# What does this patch of a bacterial oxidase-family protein ask of a binder?

How does a small helical protein hold a surface that is greasy and charged at once? The target is a bacterial protein of the pyridoxamine 5'-phosphate oxidase family. Its site offers hydrophobic side chains (F40, V41, L42, L120, F124) beside positive ones (K117, R119, R127), with histidines (H22, H61, H123) and an acid, D118, nearby. A binder has to cover the first group without stranding its own charges, and answer the second without burying unpaired polar groups.

Every structure and binding outcome here is a computer estimate, drawn from predicted interfaces; none has been measured.

The target sequence: MPELLDREAILREAVELARTQHGGALATMHAEDGTPYLTFVLFHLRDDGTVLFASAARSQHARNIAATPEVSFLVDNREVIRKDWTAFDRLVIEGRAVEVPARDQRHELYLRELGAKDRLTAHFISRGELYCIIPRRIVLMKGIDGGRHVADFGGAE

The binder is a 67-residue minibinder with three helices, and this is the first baseline: MKNLSFKSYEELEDFAFDAFDEMSEEEIEEIDELLDEYLEENPDLDDLQLIQIFILLIIIYVYVKKN

Co-folded model of the target and the binder:
């Protein structure tokens, strides 16, 4: 049996995985008809499980979030596993995406954390609107036999 | 007109990064206006596509300004 991880250990491992990856797949619901929509975003995972990303407000996924804030975000460690599929970790963050406007106290800090890549990437992020995903649930799947670990953050009514 | 020839996508990206670092805020604003026009007609681009388009706009901008 794989060892069970508590919430804090799951977060620590998720952040370590995310630190090695540039982007992930963001799943939203089409604003127009509610069907699934996928895109890739550059992101940062904060120590508390909050996902940060920036996008133009007119983009399809930003419009989708405005209509239906419930989202799912997938990232894996493919950039660092060197073709060893037994070490292939996958991370799913389910939660609510919300805009973090310039007037928000967190805006400057989040933007700085997200933009800590290179000057061109930081410019793209500063051009867009800042969003965060407040996690409801984080699922970490560790390799082939390391198990499936679930961290719940609450968010029930 | 000068021939802008690149041997690889890596060389093209390096050129764009270097050019961007030397651009004034006015030049960056001009490129941003072109990008905004593109995005209005192409709202479904992901972040990687946006970066690629911006890199191309930088290269075109440099080519036009120098010629």
């Amino acid at each position: 049996m794989p060892e069970l991880l508590d919430r804090e250990a799951i977060l620590r491992e998720a952040v370590e995985l995310a630190r090695t990856q540039h982007g992930g797949a963001l799943a939203t619901m089409h604003a127009e008809d509610g069907t699934p929509y996928l895109t890739f975003v550059l992101f940062h995972l904060r120590d508390d499980g909050t996902v940060l990303f920036a996008s133009a407000a007119r983009s399809q996924h930003a419009r989708n979030i405005a209509a239906t804030p419930e989202v799912s975000f997938l990232v894996d460690n493919r950039e660092v596993i060197r073709k060893d599929w037994t070490a292939f970790d996958r991370l799913v963050i389910e939660g609510r995406a919300v805009e973090v406007p310039a007037r928000d106290q967190r805006h400057e800090l989040y933007l700085r954390e997200l933009g800590a890549k290179d000057r061109l990437t930081a410019h793209f992020i500063s051009r867009g609107e800042l969003y965060c995903i407040i996690p409801r649930r984080i699922v970490l799947m560790k390799g082939i036999d390391g198990g499936r670990h679930v961290a719940d953050f609450g968010g029930a009514e | 007109m000068k021939n802008l020839s690149f041997k690889s996508y890596e060389e093209l990206e390096d050129f764009a990064f270097d050019a961007f670092d030397e651009m004034s805020e006015e030049e960056i604003e001009e490129i941003d206006e072109l990008l905004d026009e593109y995005l209005e007609e192409n709202p479904d681009l992901d972040d990687l596509q946006l970066i690629q388009i911006f890199i191309l706009l930088i290269i075109i901008y440099v080519y036009v300004k120098k010629n």

At the outset its placement on the target is not predicted reliably, so no contact can be assigned to it. Each mutant is compared with the baseline of the moment, and replaces it only if predicted to bind better.

## 1. D47L

Residue 47 of the binder opens helix 3. The edit swaps a negative side chain for a greasy one of similar size, and no dependable contacts are known for D47. Does D47L impair binding of this binder to the target?

No; predicted binding is left about intact, and the baseline keeps D47. L47 has no reliable placement either, so the contacts cannot say why the swap makes so little difference.

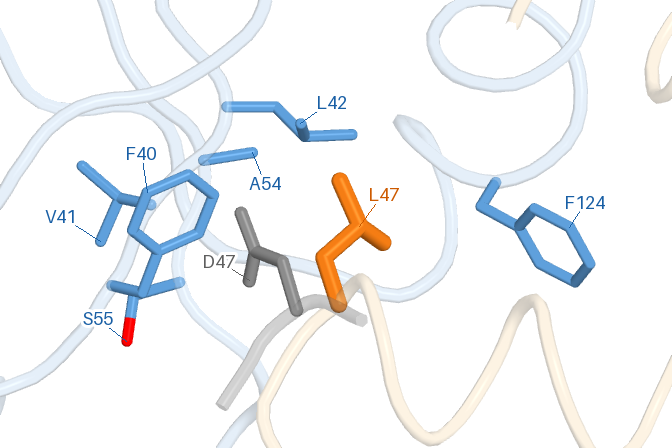
Close-up of D47L, with the old side chain gray, the new one orange and target residues blue, including F40, L42 and F124. The close-ups each come from a single predicted structure, whose polar contacts are dashed; the text goes by what most predictions agree on, which may be fewer bonds.

## 2. F17M

F17 lies on helix 1 of the binder, again without a trustworthy contact. Methionine is also hydrophobic, but flexible and not aromatic. In which direction does F17M push binding?

Nowhere, by prediction; it stays put, and F17 remains in the baseline. The mutant's pose is as uncertain as its parent's, so this says little about what the target wants here.

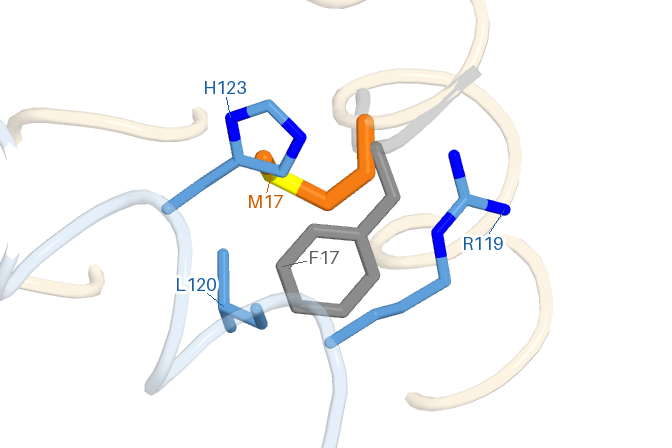
Close-up of F17M, with the old binder laid onto the new pose and target residues R119, L120 and H123 drawn.

## 3. D44G

D44 sits in the loop before helix 3, with no contact that can be relied on. Glycine removes both its charge and its side chain. Can D44G be regarded as beneficial for engagement of the target?

No, it is predicted to be inconsequential, and D44 stays. With no dependable pose before or after, the contacts offer no explanation.

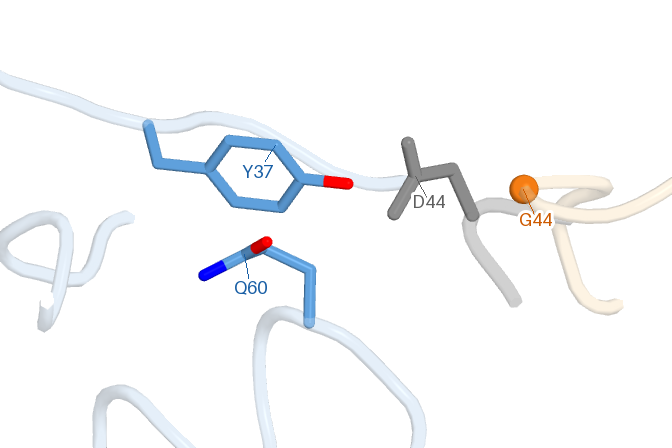
Close-up of D44G, with target residues Y37 and Q60 drawn.

## 4. F54V

F54 is on helix 3 of the binder, its contacts still unresolved. The edit trades a large aromatic ring for a small branched side chain. If you have time, could you check for me whether F54V gives the target a stronger partner than the running best?

Yes, a stronger partner, according to the prediction, and V54 joins the baseline. The binder now has a usable pose, in which V54 rests against the target's L120 and F124. A compact hydrophobic side chain plausibly suits that greasy pair, though the parent's unclear pose prevents a direct comparison with F54.

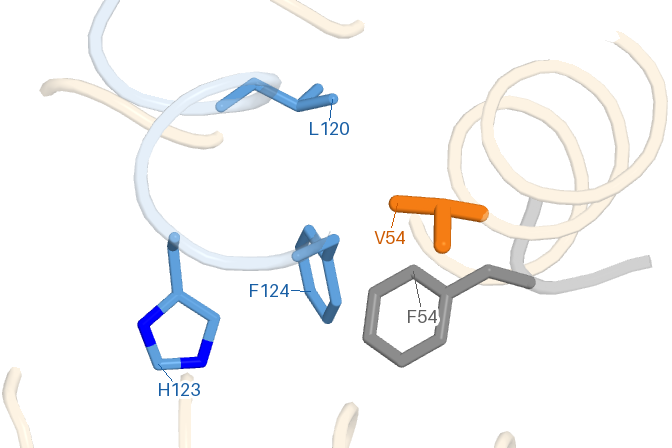
Close-up of F54V, with target residues L120, H123 and F124 drawn.

## 5. F20E

In the baseline, F20 on helix 1 lies against the target's R119, L120, H123 and F124, and its backbone hydrogen-bonds to R119. Glutamate would bring a negative charge instead. How does F20E alter the way the binder recognises the target?

Recognition is predicted to worsen, and F20 is retained. E20 does form a salt bridge with R127, and as the pose shifts, D14 gains one with R119. But F20's contacts go, as do those of I28 with H123 and I31 with F124. The new charge pairs probably do not repay the lost hydrophobic cover.

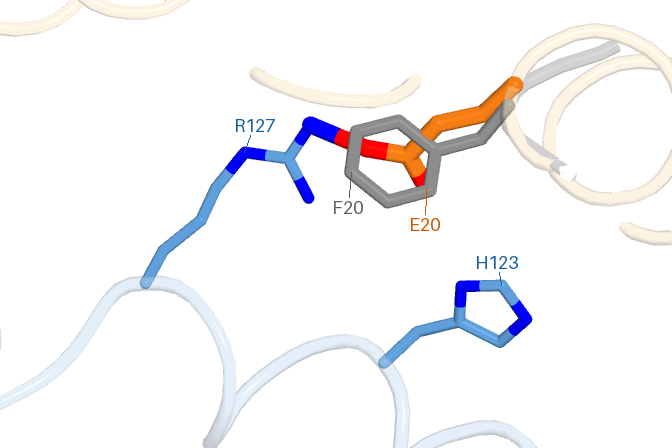
Close-up of F20E, with the old binder laid onto the new pose and target residues H123 and R127 drawn.

## 6. D36G

D36, on helix 2 of the binder, holds the target's R127 in a salt bridge. Glycine has no side chain with which to do so. In a hypothetical where the running best acquires D36G, which direction would binding move?

Downward, most likely, so the baseline keeps D36. G36 makes no lasting contact with the target, and the likely cause is simple: R127 loses a partner of opposite charge.

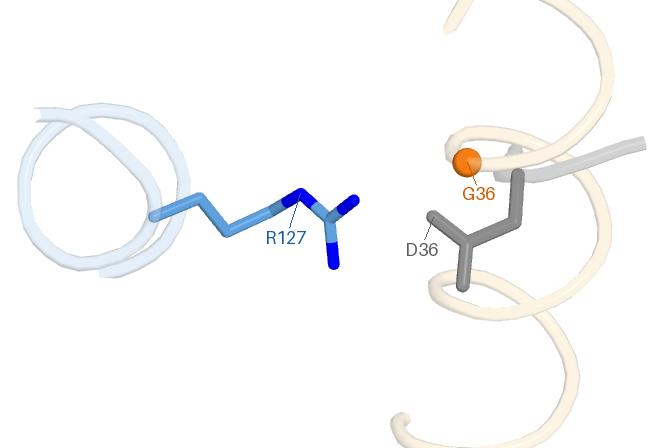
Close-up of D36G, with target residue R127 drawn.

## 7. A16S

A16 is a small residue on helix 1 that only grazes the target's L120. Serine is nearly as small but carries a hydroxyl. Does A16S impair binding of this binder to the target?

No; binding is predicted to be left intact, and A16 stays. S16 grazes L120 just as lightly, and so slight a contact probably leaves little to gain or lose.

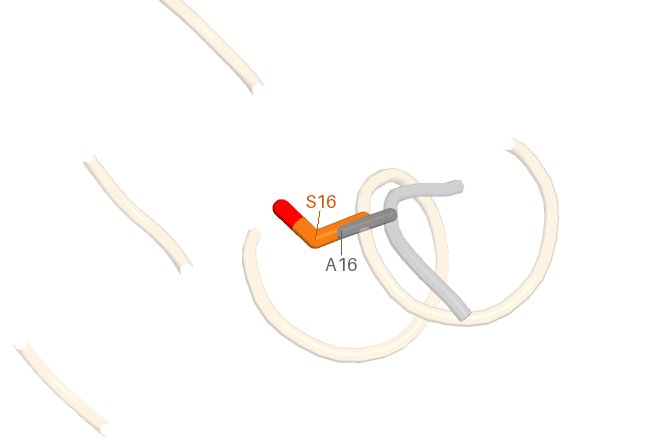
Close-up of A16S, where no target residue is close enough to be drawn.

## 8. D47I, L48F and V54M

Three edits fall together on helix 3. D47 lies against the target's V41, L42 and I125, and its side chain hydrogen-bonds to the backbone of L42. L48 covers F40, while V54 covers L120 and F124. In which direction do D47I, L48F and V54M push binding?

Downward, by prediction, and none is adopted. The reliable pose disappears, so no new contacts can be read. All three replacements are hydrophobic, so greasiness alone is evidently not enough, but the blame cannot be divided among them.

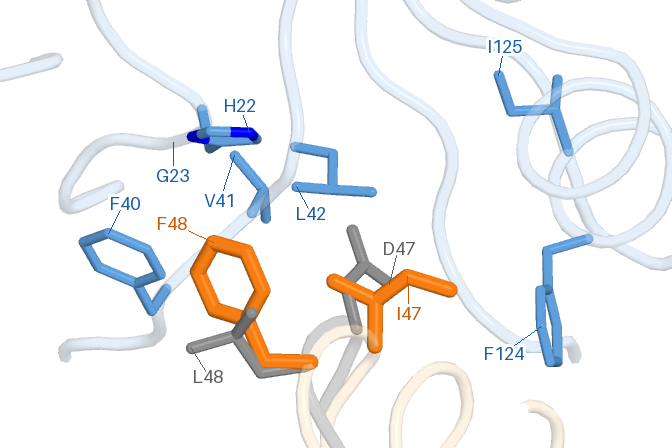
Close-up of D47I and L48F, with target residues including F40, V41, L42 and F124 drawn.

## 9. M23E, L35Q and D47Y

M23, in a loop of the binder, just reaches the target's R119. L35 on helix 2 lies against F124 and R127, and D47 has the contacts with V41, L42 and I125 described above. Can M23E, L35Q and D47Y together be regarded as beneficial for engagement of the target?

No, they are predicted to be strongly detrimental, and the baseline is unchanged. Again no dependable pose survives. Placing polar glutamine where L35 met F124 may contribute, but nothing here separates the three edits.

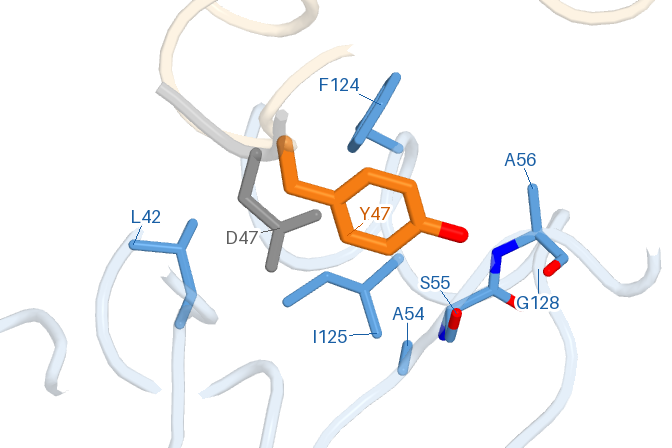
Close-up of D47Y, with target residues including L42, A54, F124 and I125 drawn.

## 10. F17V, D21N and I51F

On helix 1, F17 touches the target's D118 and L120, and D21 only skims R119. On helix 3, I51 meets L120 and T121. If you have time, could you check for me whether F17V, D21N and I51F give the target a stronger partner than the running best?

Yes, a stronger partner, as modelled, and all three edits enter the baseline. V17 keeps both contacts of F17, and N21 still only skims R119. F51 now spans L42, L120 and F124, and E13 gains a salt bridge with K117. The broader aromatic cover from F51 is a plausible contributor, though the edits were not tested apart.

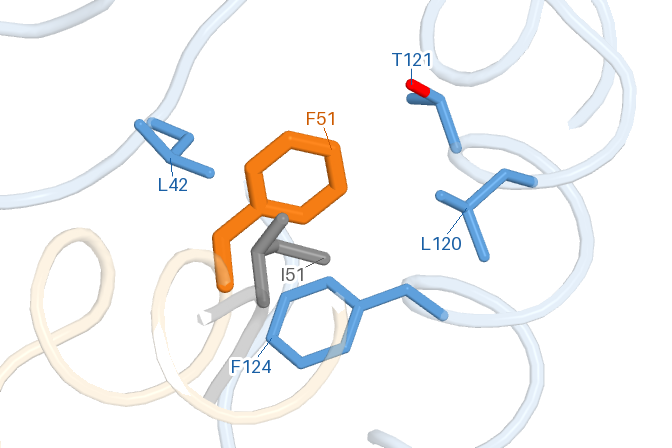
Close-up of I51F, with target residues L42, L120, T121 and F124 drawn.

## 11. D14A

D14, on helix 1, has no lasting contact with the target in the current baseline. Alanine removes its charge. How does D14A alter the way the binder recognises the target?

Recognition is predicted to be essentially unchanged, and D14 stays. A14 touches nothing steadily either, which fits a position outside the working interface.

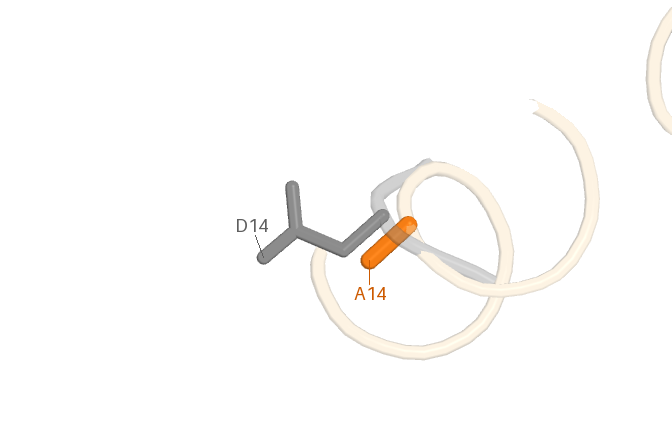
Close-up of D14A, where no target residue is close enough to be drawn.

## 12. D32V, L39I and D46S

D32 on helix 2 does double duty: it hydrogen-bonds to the target's H123 and forms a salt bridge with R127. L39, also on helix 2, lightly touches R127, and D46, in the loop before helix 3, lightly touches T39 and F40. In a hypothetical where the running best acquires D32V, L39I and D46S, which direction would binding move?

Far downward, most likely, so all three originals remain. The dependable pose is lost. Valine cannot replace D32's charge, making that edit a reasonable suspect, but the combination does not prove it.

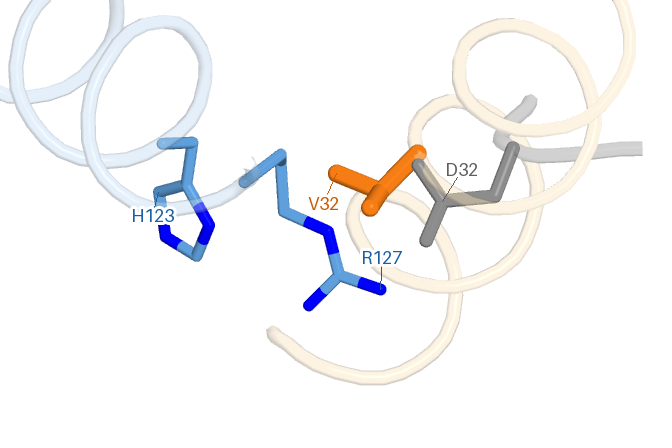
Close-up of D32V, with target residues H123 and R127 drawn.

## 13. V54Y

V54 on helix 3 now rests against the target's F124 alone. Tyrosine brings back an aromatic ring, this time with a hydroxyl. Does V54Y impair binding of this binder to the target?

No, it is predicted to improve binding, and Y54 enters the baseline. Y54 reaches both L120 and F124, and I55 now touches L120. N21 gains a hydrogen bond to R119, while F20's backbone bond to R119 and D47's to the backbone of L42 are lost. The larger aromatic surface probably covers the greasy patch better.

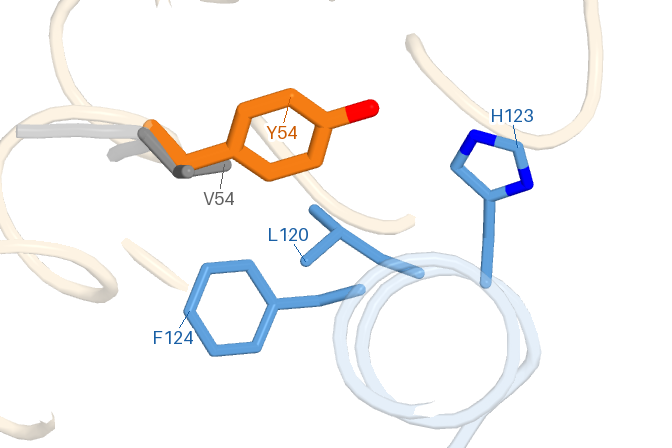
Close-up of V54Y, with target residues L120, H123 and F124 drawn.

## 14. V17H

V17 on helix 1 lies against the target's D118 and L120. Histidine is larger and more polar. In which direction does V17H push binding?

Downward, by prediction, and V17 stays. H17 still touches D118 and L120, but N21 loses its hydrogen bond to R119. A polar ring may suit L120 less well than valine; the contacts explain the drop only in part.

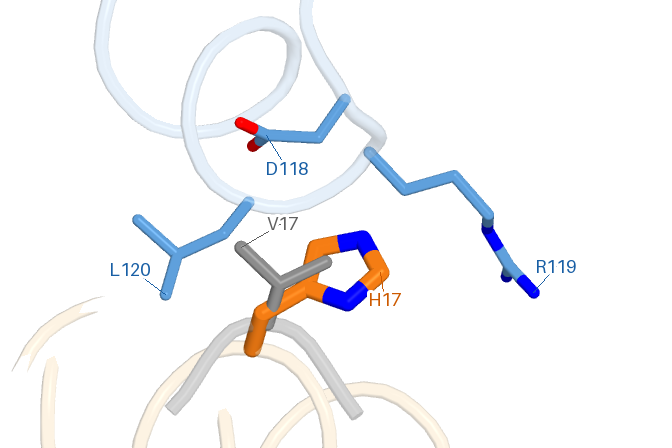
Close-up of V17H, with target residues D118, R119 and L120 drawn.

## 15. I28S

I28, on helix 2, covers the target's H123. Serine is smaller and polar. Can I28S be regarded as beneficial for engagement of the target?

No, it is predicted to be detrimental, and I28 is kept. S28 has no steady contact, and I55 also loses its touch on L120. The short side chain probably leaves H123 uncovered.

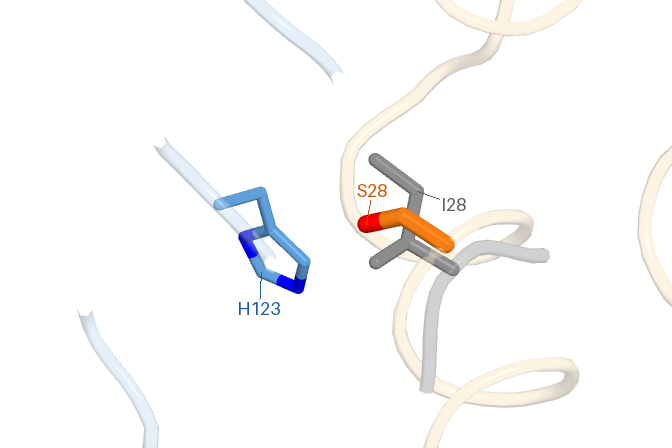
Close-up of I28S, with target residue H123 drawn.

## 16. I55M

I55 on helix 3 touches the target's L120. Methionine is hydrophobic too, but unbranched. If you have time, could you check for me whether I55M gives the target a stronger partner than the running best?

No, an equivalent one, by prediction, so I55 remains. M55 also covers L120, and F51 picks up T121. One hydrophobic side chain seems to serve about as well as the other.

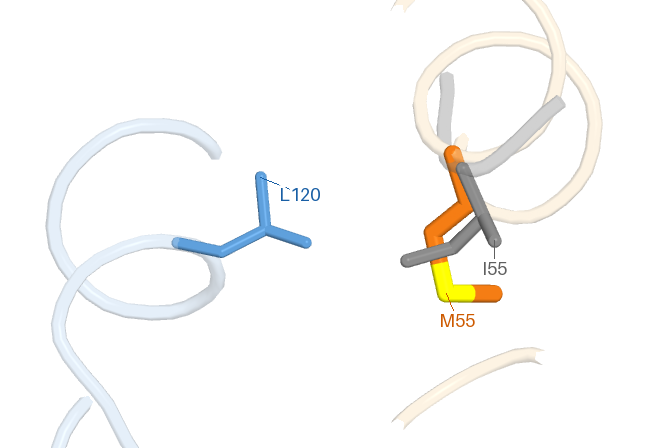
Close-up of I55M, with target residue L120 drawn.

## 17. D36Q, D47Y and Y54N

D36 forms its salt bridge with the target's R127, D47 now touches only V41, and Y54 covers L120 and F124. How do D36Q, D47Y and Y54N alter the way the binder recognises the target?

Recognition is predicted to worsen, and the baseline holds. Y47 gains broad contact with L42, A54, S55, A56 and F124. Yet Q36 merely skims R127, N54 keeps only F124, and both F51 and I55 lose L120. The lost charge pair and reduced hydrophobic cover may outweigh Y47's gains, but the edits cannot be judged singly.

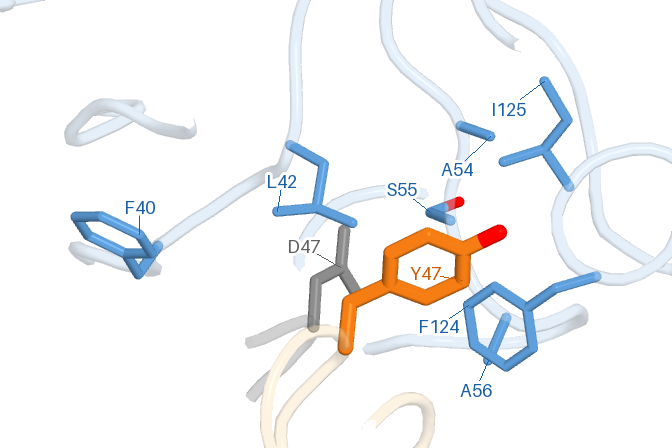
Close-up of D47Y, with target residues including F40, L42, A54 and F124 drawn.

## 18. D47T

D47, at the start of helix 3, still touches the target's V41. Threonine is of similar size but uncharged. In a hypothetical where the running best acquires D47T, which direction would binding move?

Upward, most likely, and T47 joins the baseline. It lies against L42 and F124, and its backbone hydrogen-bonds to the backbone of F40. Losing a negative charge beside hydrophobic residues is a plausible benefit.

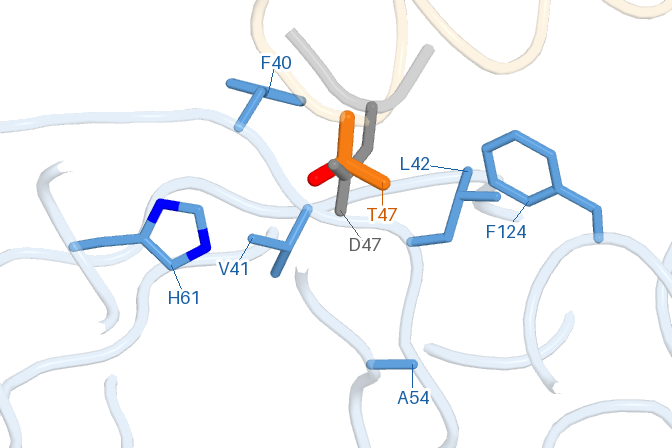
Close-up of D47T, with target residues including F40, V41, L42 and F124 drawn.

## Which design comes out best, and what does this target want?

The best design is this last baseline, carrying F17V, D21N, D47T, I51F and F54Y relative to the start. It is predicted to bind far better than the starting design, with a confidently modelled interface.

The final sequence: MKNLSFKSYEELEDFAVDAFNEMSEEEIEEIDELLDEYLEENPDLDTLQLFQIYILLIIIYVYVKKN

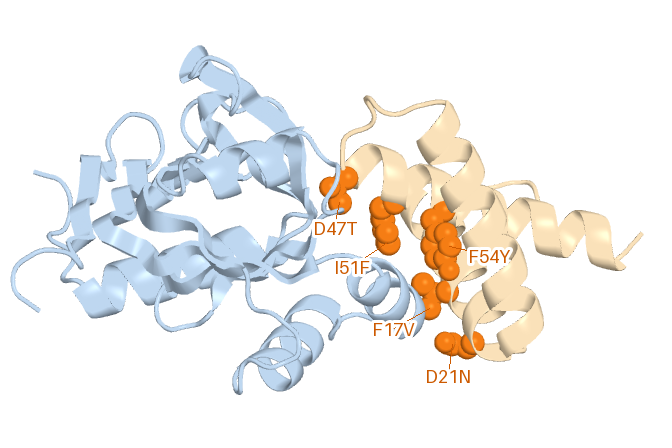
The whole final complex, with the target pale blue, the binder pale orange, and the side chains that differ from the start as orange spheres.

What carries the interface? The predictions favor a hydrophobic face on helix 3: F51, Y54, I55 and I58 cover the target's L120, while L50, F51 and Y54 meet F124. At 54, valine and then tyrosine are each favored in their turn, so size alone is no rule. At 55, isoleucine and methionine look interchangeable. Near the start of the helix, L48 covers F40, and an uncharged, modest T47 is favored over aspartate; bulkier replacements at 47 show no predicted gain, though most came with other edits.

Helix 1 is best served by F20 against R119, L120 and H123, where a glutamate is disfavored, and by a small hydrophobic residue at 17, where histidine is disfavored. E13 can pair with K117, although it also sits near the like-charged D118. On helix 2, I28 should stay hydrophobic to cover H123, and L35 meets F124.

Where does charge belong? Opposite R127: D36 is supported by its loss to glycine, and D32 by its contacts, though its own edit was never isolated. The predictions advise against removing these acids, putting charge in place of F20, or shrinking I28 to a polar stub. Positions 14 and 16 look tolerant of the small changes tried, and offer little leverage.